# Fitting a minibinder to a HIT domain-containing protein

This site on a HIT domain-containing protein mixes charged side chains with exposed hydrophobic ones. A binder has to cover the nonpolar surface while compensating any charges it shields from water.

Target sequence: MSCLICERIQWIEKEKNPYFVAELDTGYAVIGDHQYFKGYSLFLCKEHKSELHMLRPTFKRTFLMEMSLVAEAVQKAFGAEKMNYELLGNGDSHMHWHLFPRKENDAPIKGPVWWVDREDMFAEEVKPAEDELEKLRDRLRAEIERLITAR

Starting minibinder, 94 residues: RAMTLSDFELDDDGRYRARRRLPSGLEVRLTLTEAGQARVLPQDPGRFHLALPLFVGDRLLVLRAEVDVRSEAEREEAIRAVREVHAELRAAAQ

Modelled complex:
Amino acid sequence: MSCLICERIQWIEKEKNPYFVAELDTGYAVIGDHQYFKGYSLFLCKEHKSELHMLRPTFKRTFLMEMSLVAEAVQKAFGAEKMNYELLGNGDSHMHWHLFPRKENDAPIKGPVWWVDREDMFAEEVKPAEDELEKLRDRLRAEIERLITAR
Amino acid sequence: RAMTLSDFELDDDGRYRARRRLPSGLEVRLTLTEAGQARVLPQDPGRFHLALPLFVGDRLLVLRAEVDVRSEAEREEAIRAVREVHAELRAAAQ
Repeated sequence: MSCLICERIQWIEKEKNPYFVAELDTGYAVIGDHQYFKGYSLFLCKEHKSELHMLRPTFKRTFLMEMSLVAEAVQKAFGAEKMNYELLGNGDSHMHWHLFPRKENDAPIKGPVWWVDREDMFAEEVKPAEDELEKLRDRLRAEIERLITAR
Repeated sequence: RAMTLSDFELDDDGRYRARRRLPSGLEVRLTLTEAGQARVLPQDPGRFHLALPLFVGDRLLVLRAEVDVRSEAEREEAIRAVREVHAELRAAAQ
């Protein structure tokens, strides 16, 4: 019955989640713990729901709008030529968006994220070191704040 | 002792605010706003922030909380208190 996404959110509230970037009205922006695509980030839904259609309409609209703002921030912070968006959940059903900044020649075969071998995606070499993680967090947070202020 | 929407007062800058003092002496500063503005909560050392979505009928509001905390124990007390206020407001809005 435990939910890893709820647990990660509880760790954010306790200031014990080192991947935490920013809290918005409906979700949390965090850095991904595997950086094969540098700048890979997530947007965690504050509601423990498994599908978009289970969200009440006003929450759903705000959630999608905030996800899009975080994606724009990821693209700008990390210089992406294209963003890839994934809302999956076969492992952890609590909704969380995957936001992948993509660039030309960033993978052996030009294609979607799921064409990359799992062993490469989750290799120890792509886990961010503490100082790299801090830089990733600071860059994304600054860009999110910039976009909020510009509006 | 349960908080209701009527405990929130409009202040000089046009925001609905309330306060809750905790057994430890901590003061929780609360604000209610409409959802739908893309906002980032401030990140200040020693200050706890939390934003909880709150439905009142079909309207989505956001309960925002700020507490100056000096320890893990005070942070955990603050978390529990804010979630309790959120639950009280949700029940009152029924």

All structures and changes in binding described here are predicted, not measured.

Target residues are always labelled as such; all others are the binder's. Initially, V40 lies against target A22, I144, E145 and I148, strand residues P53, F55 and L60 gather around target F59, and a helix faces target E13, K14 and E15. Each variant is compared with the parent sequence, the best design up to that point.

## R39Q/L54A

Problem: Does R39Q/L54A compromise binding?

Solution: Yes, predicted binding is compromised, so the parent sequence stays. Loop residue R39 only grazes target E23, L24 and I148, and strand residue L54 has no lasting contact, yet the variant cannot be placed reliably. The contacts do not explain this.

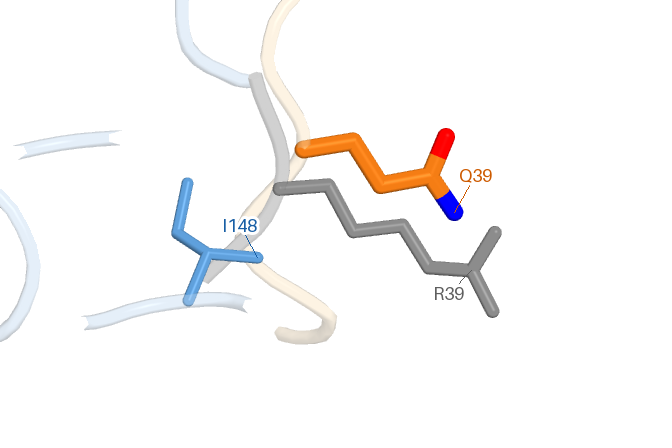
R39Q near target I148, with the old side chain gray, the new one orange and the target's residues blue. Dashes in these pictures mark polar contacts in a single prediction; the text follows the consensus of the predictions, so the two can differ.

## L50R/R70A

Problem: A binder must be at least as good as the parent sequence. Does L50R/R70A clear that bar?

Solution: Yes, it is predicted to surpass it, and both substitutions carry forward. Strand residue L50 rests against target E13. Arginine keeps that contact and adds salt bridges to target E13 and E23 and a hydrogen bond to target Y28. Matching this acidic patch plausibly helps, although R70A, in a loop off the interface, may contribute.

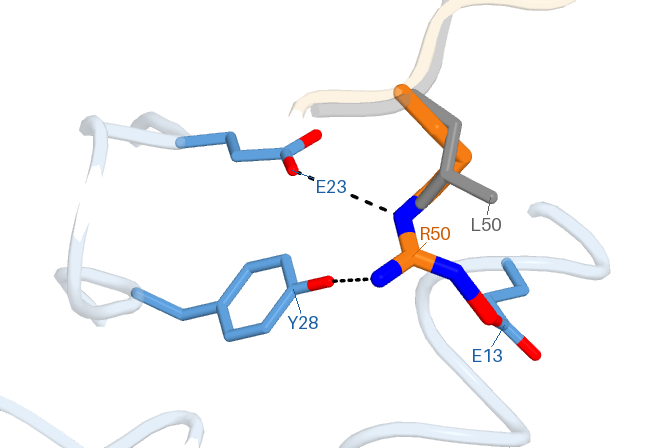
L50R with target E13, E23 and Y28.

## T31V/I79R

Problem: After T31V/I79R, how well does this binder bind?

Solution: Far less well, by prediction, so the variant is dropped. Helix residue I79 lies against target E13 and K14. Arginine adds a hydrogen bond to the target E13 backbone and a salt bridge to target E15, but R75 and E76 lose contact with target K14. That disturbance may outweigh the new bonds. Strand position 31 has no steady contact either way.

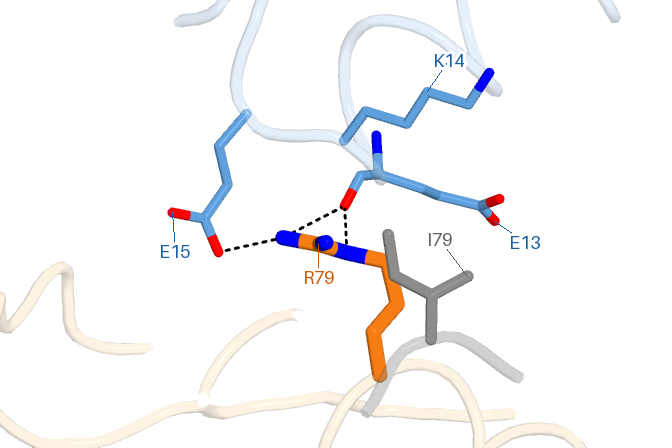
I79R with target E13, K14 and E15.

## A38N/I79R

Problem: A38N/I79R: keep or toss?

Solution: Toss; predicted binding worsens. Loop position 38 stays against target I148 and gains a hydrogen bond to target E66. R79 again pairs with target E15 while R75 and E76 leave target K14, and R83 loses its salt bridge to target E13. The repetition suggests that arginine at 79 unsettles its helix neighbours.

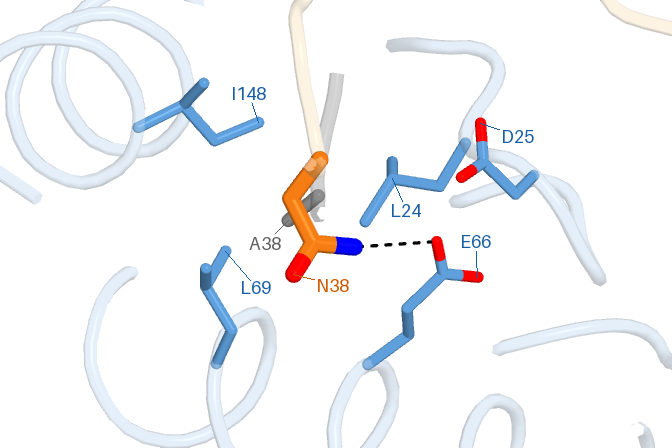
A38N with target E66, L69 and I148.

## F55Q/R75V/E76R

Problem: After F55Q/R75V/E76R, does binding go down?

Solution: Yes, it is predicted to go down, and the parent sequence stays. Glutamine at strand position 55 trades aromatic contact with target F59 for a hydrogen bond to target T58. Helix positions 75 and 76 disengage, giving up target K14 and the salt bridge to target E15. Either region could account for the decline.

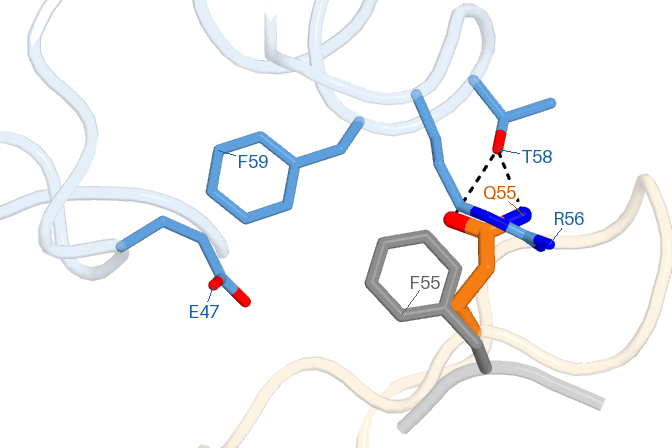
F55Q with target E47, R56, T58 and F59.

## G36Y/P53E/V62N

Problem: State whether G36Y/P53E/V62N is favourable or unfavourable for binding.

Solution: Strongly unfavourable in the prediction, so it is discarded. Beforehand, loop residue G36 skims target D25 and T62, while on the strands P53 meets target K46 and F59 and V62 meets target D25. The variant has no dependable placement. Crowding at 36 or added polarity at 53 and 62 could be responsible.

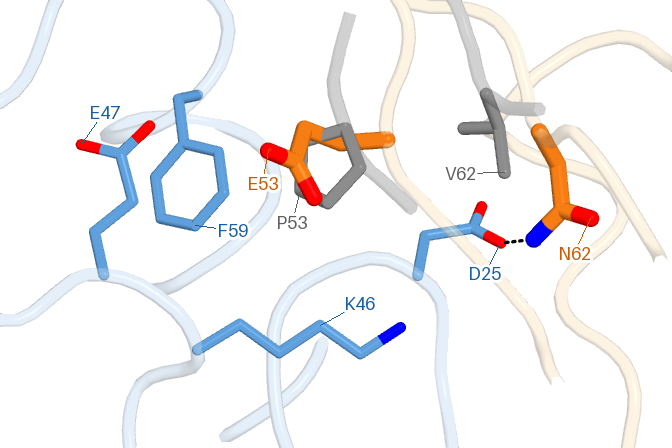
P53E/V62N with target D25, K46, E47 and F59.

## F48Y/R50A

Problem: Does F48Y/R50A compromise binding?

Solution: It doesn't; it strengthens predicted binding and gives the new parent sequence. Strand position 48 only brushes target E13 with either ring. Alanine at 50 gives up the salt bridges to target E13 and E23 and the hydrogen bond to target Y28. The contacts leave the gain unexplained, but those bonds appear dispensable here.

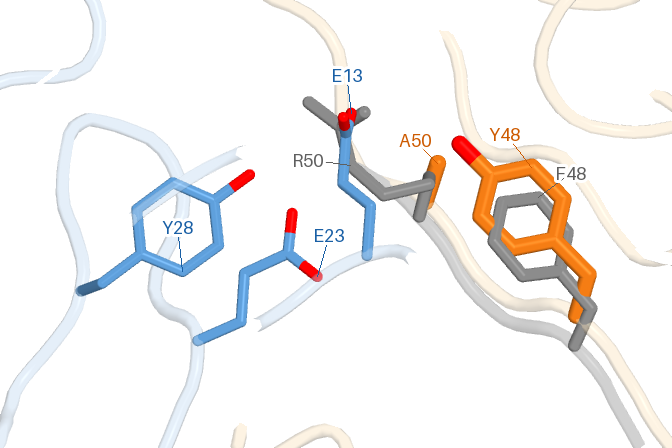
F48Y/R50A with target E13, E23 and Y28.

## Q37R/Q43F/I79R

Problem: Does Q37R/Q43F/I79R at least match the parent sequence?

Solution: No, its predicted binding falls far short, and it is dropped. In the parent sequence, loop residue Q37 grazes target D25, loop residue Q43 lies against target E15 and F20, and I79 meets target E13. No reliable complex emerges for the variant. I79R is again a suspect, though its effect is not isolated.

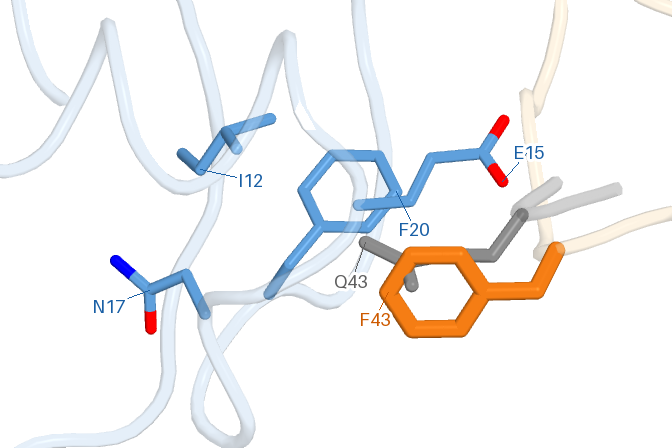
Q43F with target I12, E15, N17 and F20.

## D44S/A51S/R75V

Problem: How well does the binder bind after D44S/A51S/R75V?

Solution: It is expected to bind much less well, so the parent sequence stays. Serine at strand position 51 preserves the backbone hydrogen bonds to target E23 and K46. However, target E15 loses its hydrogen bond to the loop backbone at 44 and its salt bridge to R75. Leaving that carboxylate without these partners may be costly.

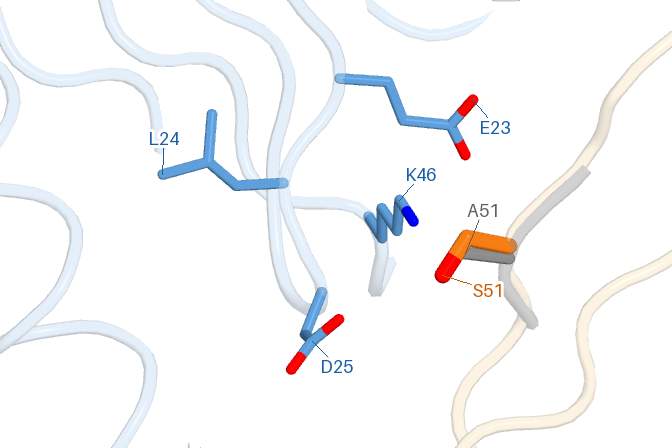
A51S with target E23, L24, D25 and K46.

## Q37R/V40L

Problem: Q37R/V40L: keep or toss, as far as binding goes?

Solution: Toss; computed binding worsens sharply. Q37 has only glancing contact with target D25, whereas loop residue V40 nestles among target A22, R141, I144 and E145. Leucine may be too long for that space, but the variant's placement is uncertain and Q37R could also matter.

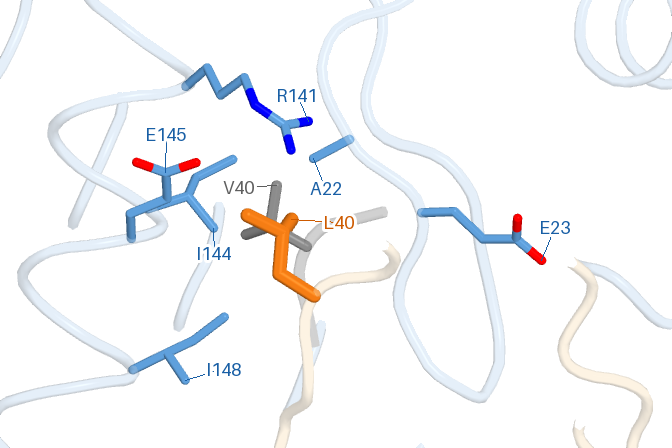
V40L with target A22, R141, I144, E145 and I148.

## R75K/E76T

Problem: Does binding drop after R75K/E76T?

Solution: Yes, predicted binding drops steeply, and the variant is set aside. Lysine at 75 retains the salt bridge to target E15 but loses contact with target K14, as does the marginally engaged position 76. E72 also loses its salt bridge to target K16. Positive charge at 75 seems insufficient by itself to seat this helix.

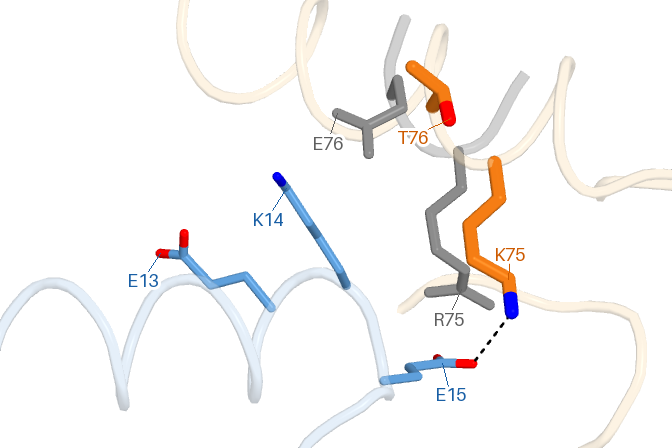
R75K/E76T with target E13, K14 and E15.

## R39N/L60M

Problem: State whether R39N/L60M is favourable or unfavourable.

Solution: Highly unfavourable for predicted binding, so it is discarded. Strand residue L60 sits against target T58 and F59, while R39 is peripheral. The variant settles into no trustworthy arrangement. Flexible methionine may fit less well than branched leucine, or R39 may matter more than its contacts suggest, as R39Q/L54A also hints.

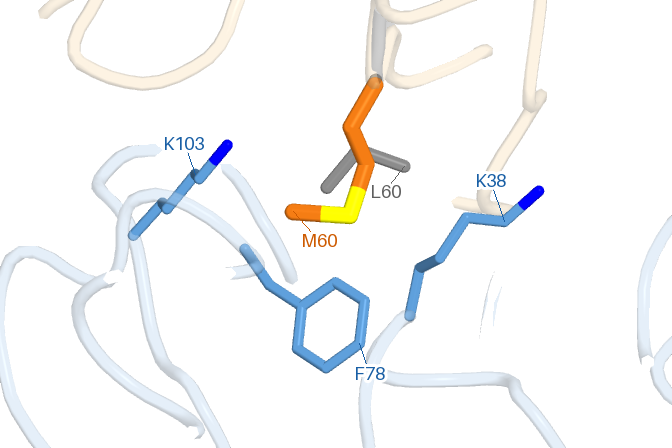
L60M with target K38, F78 and K103, with the old binder laid onto the new pose.

## D44H/F55W

Problem: Say whether D44H/F55W compromises binding.

Solution: Yes, modelled binding is severely compromised, and the parent sequence stays. Tryptophan keeps phenylalanine's contacts with target R56 and F59 and reaches target T58, but D58 loses its backbone hydrogen bond to that threonine. Position 44 again loses its bond to target E15. Either the larger ring or the altered loop may be at fault.

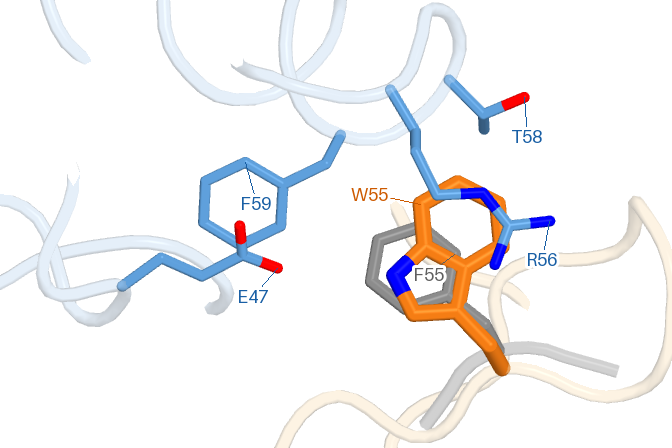
F55W with target E47, R56, T58 and F59.

## P42S/Q43F/A50R

Problem: Does P42S/Q43F/A50R clear the bar set by the parent sequence?

Solution: Yes, its predicted binding surpasses it, and all three carry forward. In the loop, S42 reaches target R141, where proline has no steady contact, and F43 keeps target E15 but leaves target F20. R50 restores the bonds to target E13, E23 and Y28, despite lying near the positive target K46. Y48 now hydrogen-bonds to the target E13 backbone, and L41 pairs backbones with target E23. A reseated loop and restored charge pairing may share the credit.

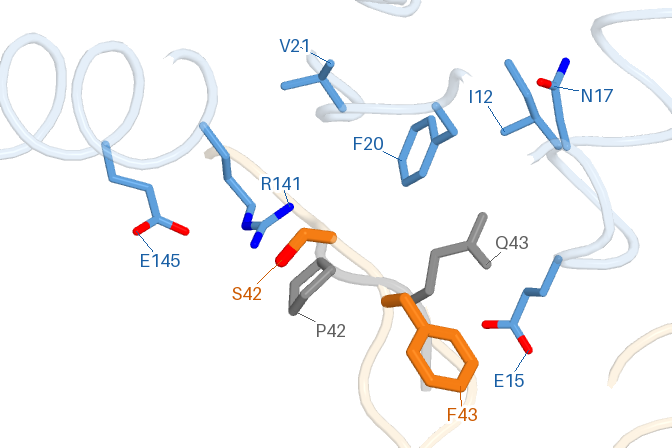
P42S/Q43F with target E15, F20 and R141.

## R15T/V28A

Problem: After R15T/V28A, how well does the binder bind?

Solution: Less well than before, by prediction, so neither is kept. Neither strand position steadily contacts the target, before or after. Y48 nevertheless loses its hydrogen bond to target E13 and contact with target E15, while R64 regains a salt bridge to target D25. An indirect effect through the fold is possible.

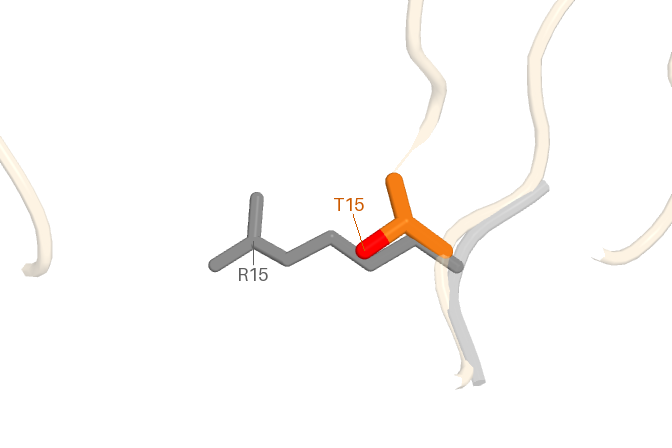
R15T, with no target residue close enough to draw.

## A35M/I79Y

Problem: A35M/I79Y: keep or toss?

Solution: Keep; predicted binding improves, making this the parent sequence. Alanine at loop position 35 hardly reaches the target, whereas methionine stretches across target D25, T26, F59 and T62. Y79 retains isoleucine's contact with target K14, adds target E13 and hydrogen-bonds to target Q10. Broader coverage without added charge plausibly outweighs R50's lost bonds to target E13 and Y28.

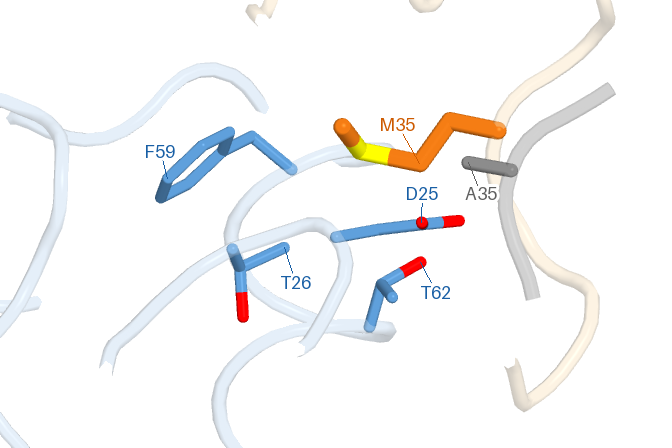
A35M with target D25, T26, F59 and T62.

## M35R/A38W

Problem: Does binding go down with M35R/A38W?

Solution: Yes, it is predicted to go down a long way, and the variant is dropped. Where alanine just brushes target I148, W38 covers target M65, E66, L69 and I148. R35, however, surrenders methionine's contacts, merely grazing target D25. That loss may dominate, though tryptophan's bulk could carry its own cost.

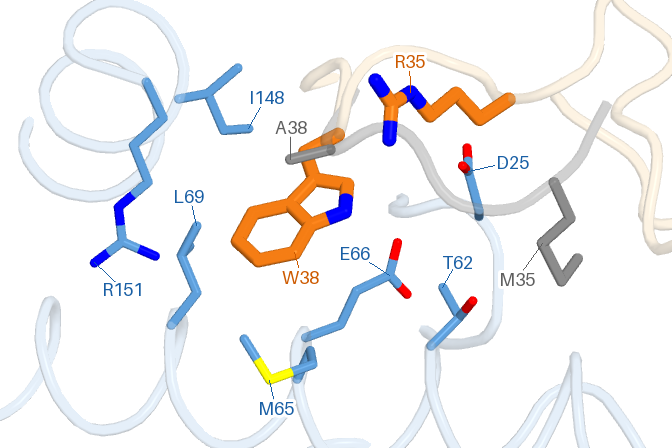
M35R/A38W with target D25, T62, M65, E66, L69 and I148.

## L41N/Y48L

Problem: State whether L41N/Y48L is favourable or unfavourable for binding.

Solution: Markedly unfavourable as computed, so the parent sequence stays. Loop position 41 keeps its backbone pairing with target E23 but exchanges leucine's packing for a hydrogen bond. L48 lacks tyrosine's ring and hydroxyl, losing target E13 and scarcely reaching target E15, and Y79 loses its bond to target Q10. The added polar contact seems a poor substitute.

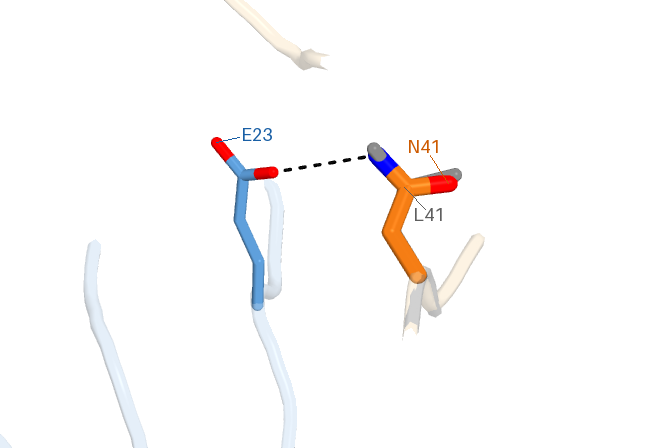
L41N with target E23.

## What this target wants

The best design carries A35M/P42S/Q43F/F48Y/L50R/R70A/I79Y. It is predicted to bind far better than the start, with a confidently modelled interface.

Final sequence: RAMTLSDFELDDDGRYRARRRLPSGLEVRLTLTEMGQARVLSFDPGRYHRALPLFVGDRLLVLRAEVDVASEAEREEAYRAVREVHAELRAAAQ

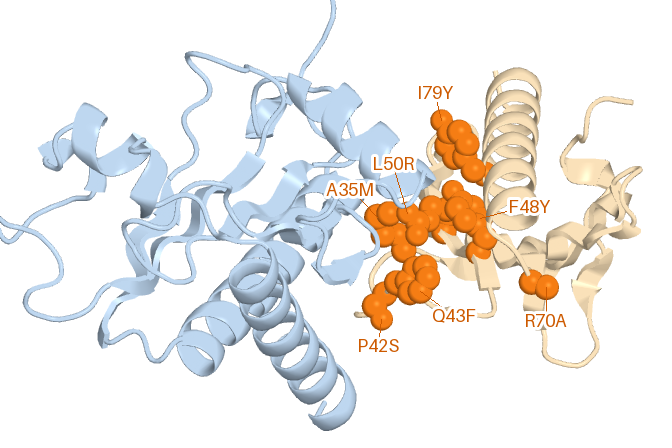
The final complex, with the target pale blue, the binder pale orange and side chains that differ from the start as orange spheres.

The predictions favour nonpolar side chains around target F59, supplied by M35, P53, F55 and L60, and a compact V40 against target I144, E145 and I148. Backbone hydrogen bonds from L41 and A51 hold target E23. Near target Q10 and E13, they favour tyrosines at 79 and 48, which combine packing with hydrogen bonding. Complementary charges complete the interface: R50 with target E23, R64 with target D25, E72 with target K16, and R75 with target E15. Position 50 also accepts alanine alongside Y48.

The predictions disfavour variants with arginine at 35, 37 or 79, larger side chains at 38, 40 or 55, polar replacements at 41, 53, 55 or 62, or the loss of R39, D44 or R75. Because the substitutions come in groups, each of these preferences is an inference. A new salt bridge or hydrogen bond is best judged together with the contacts lost around it.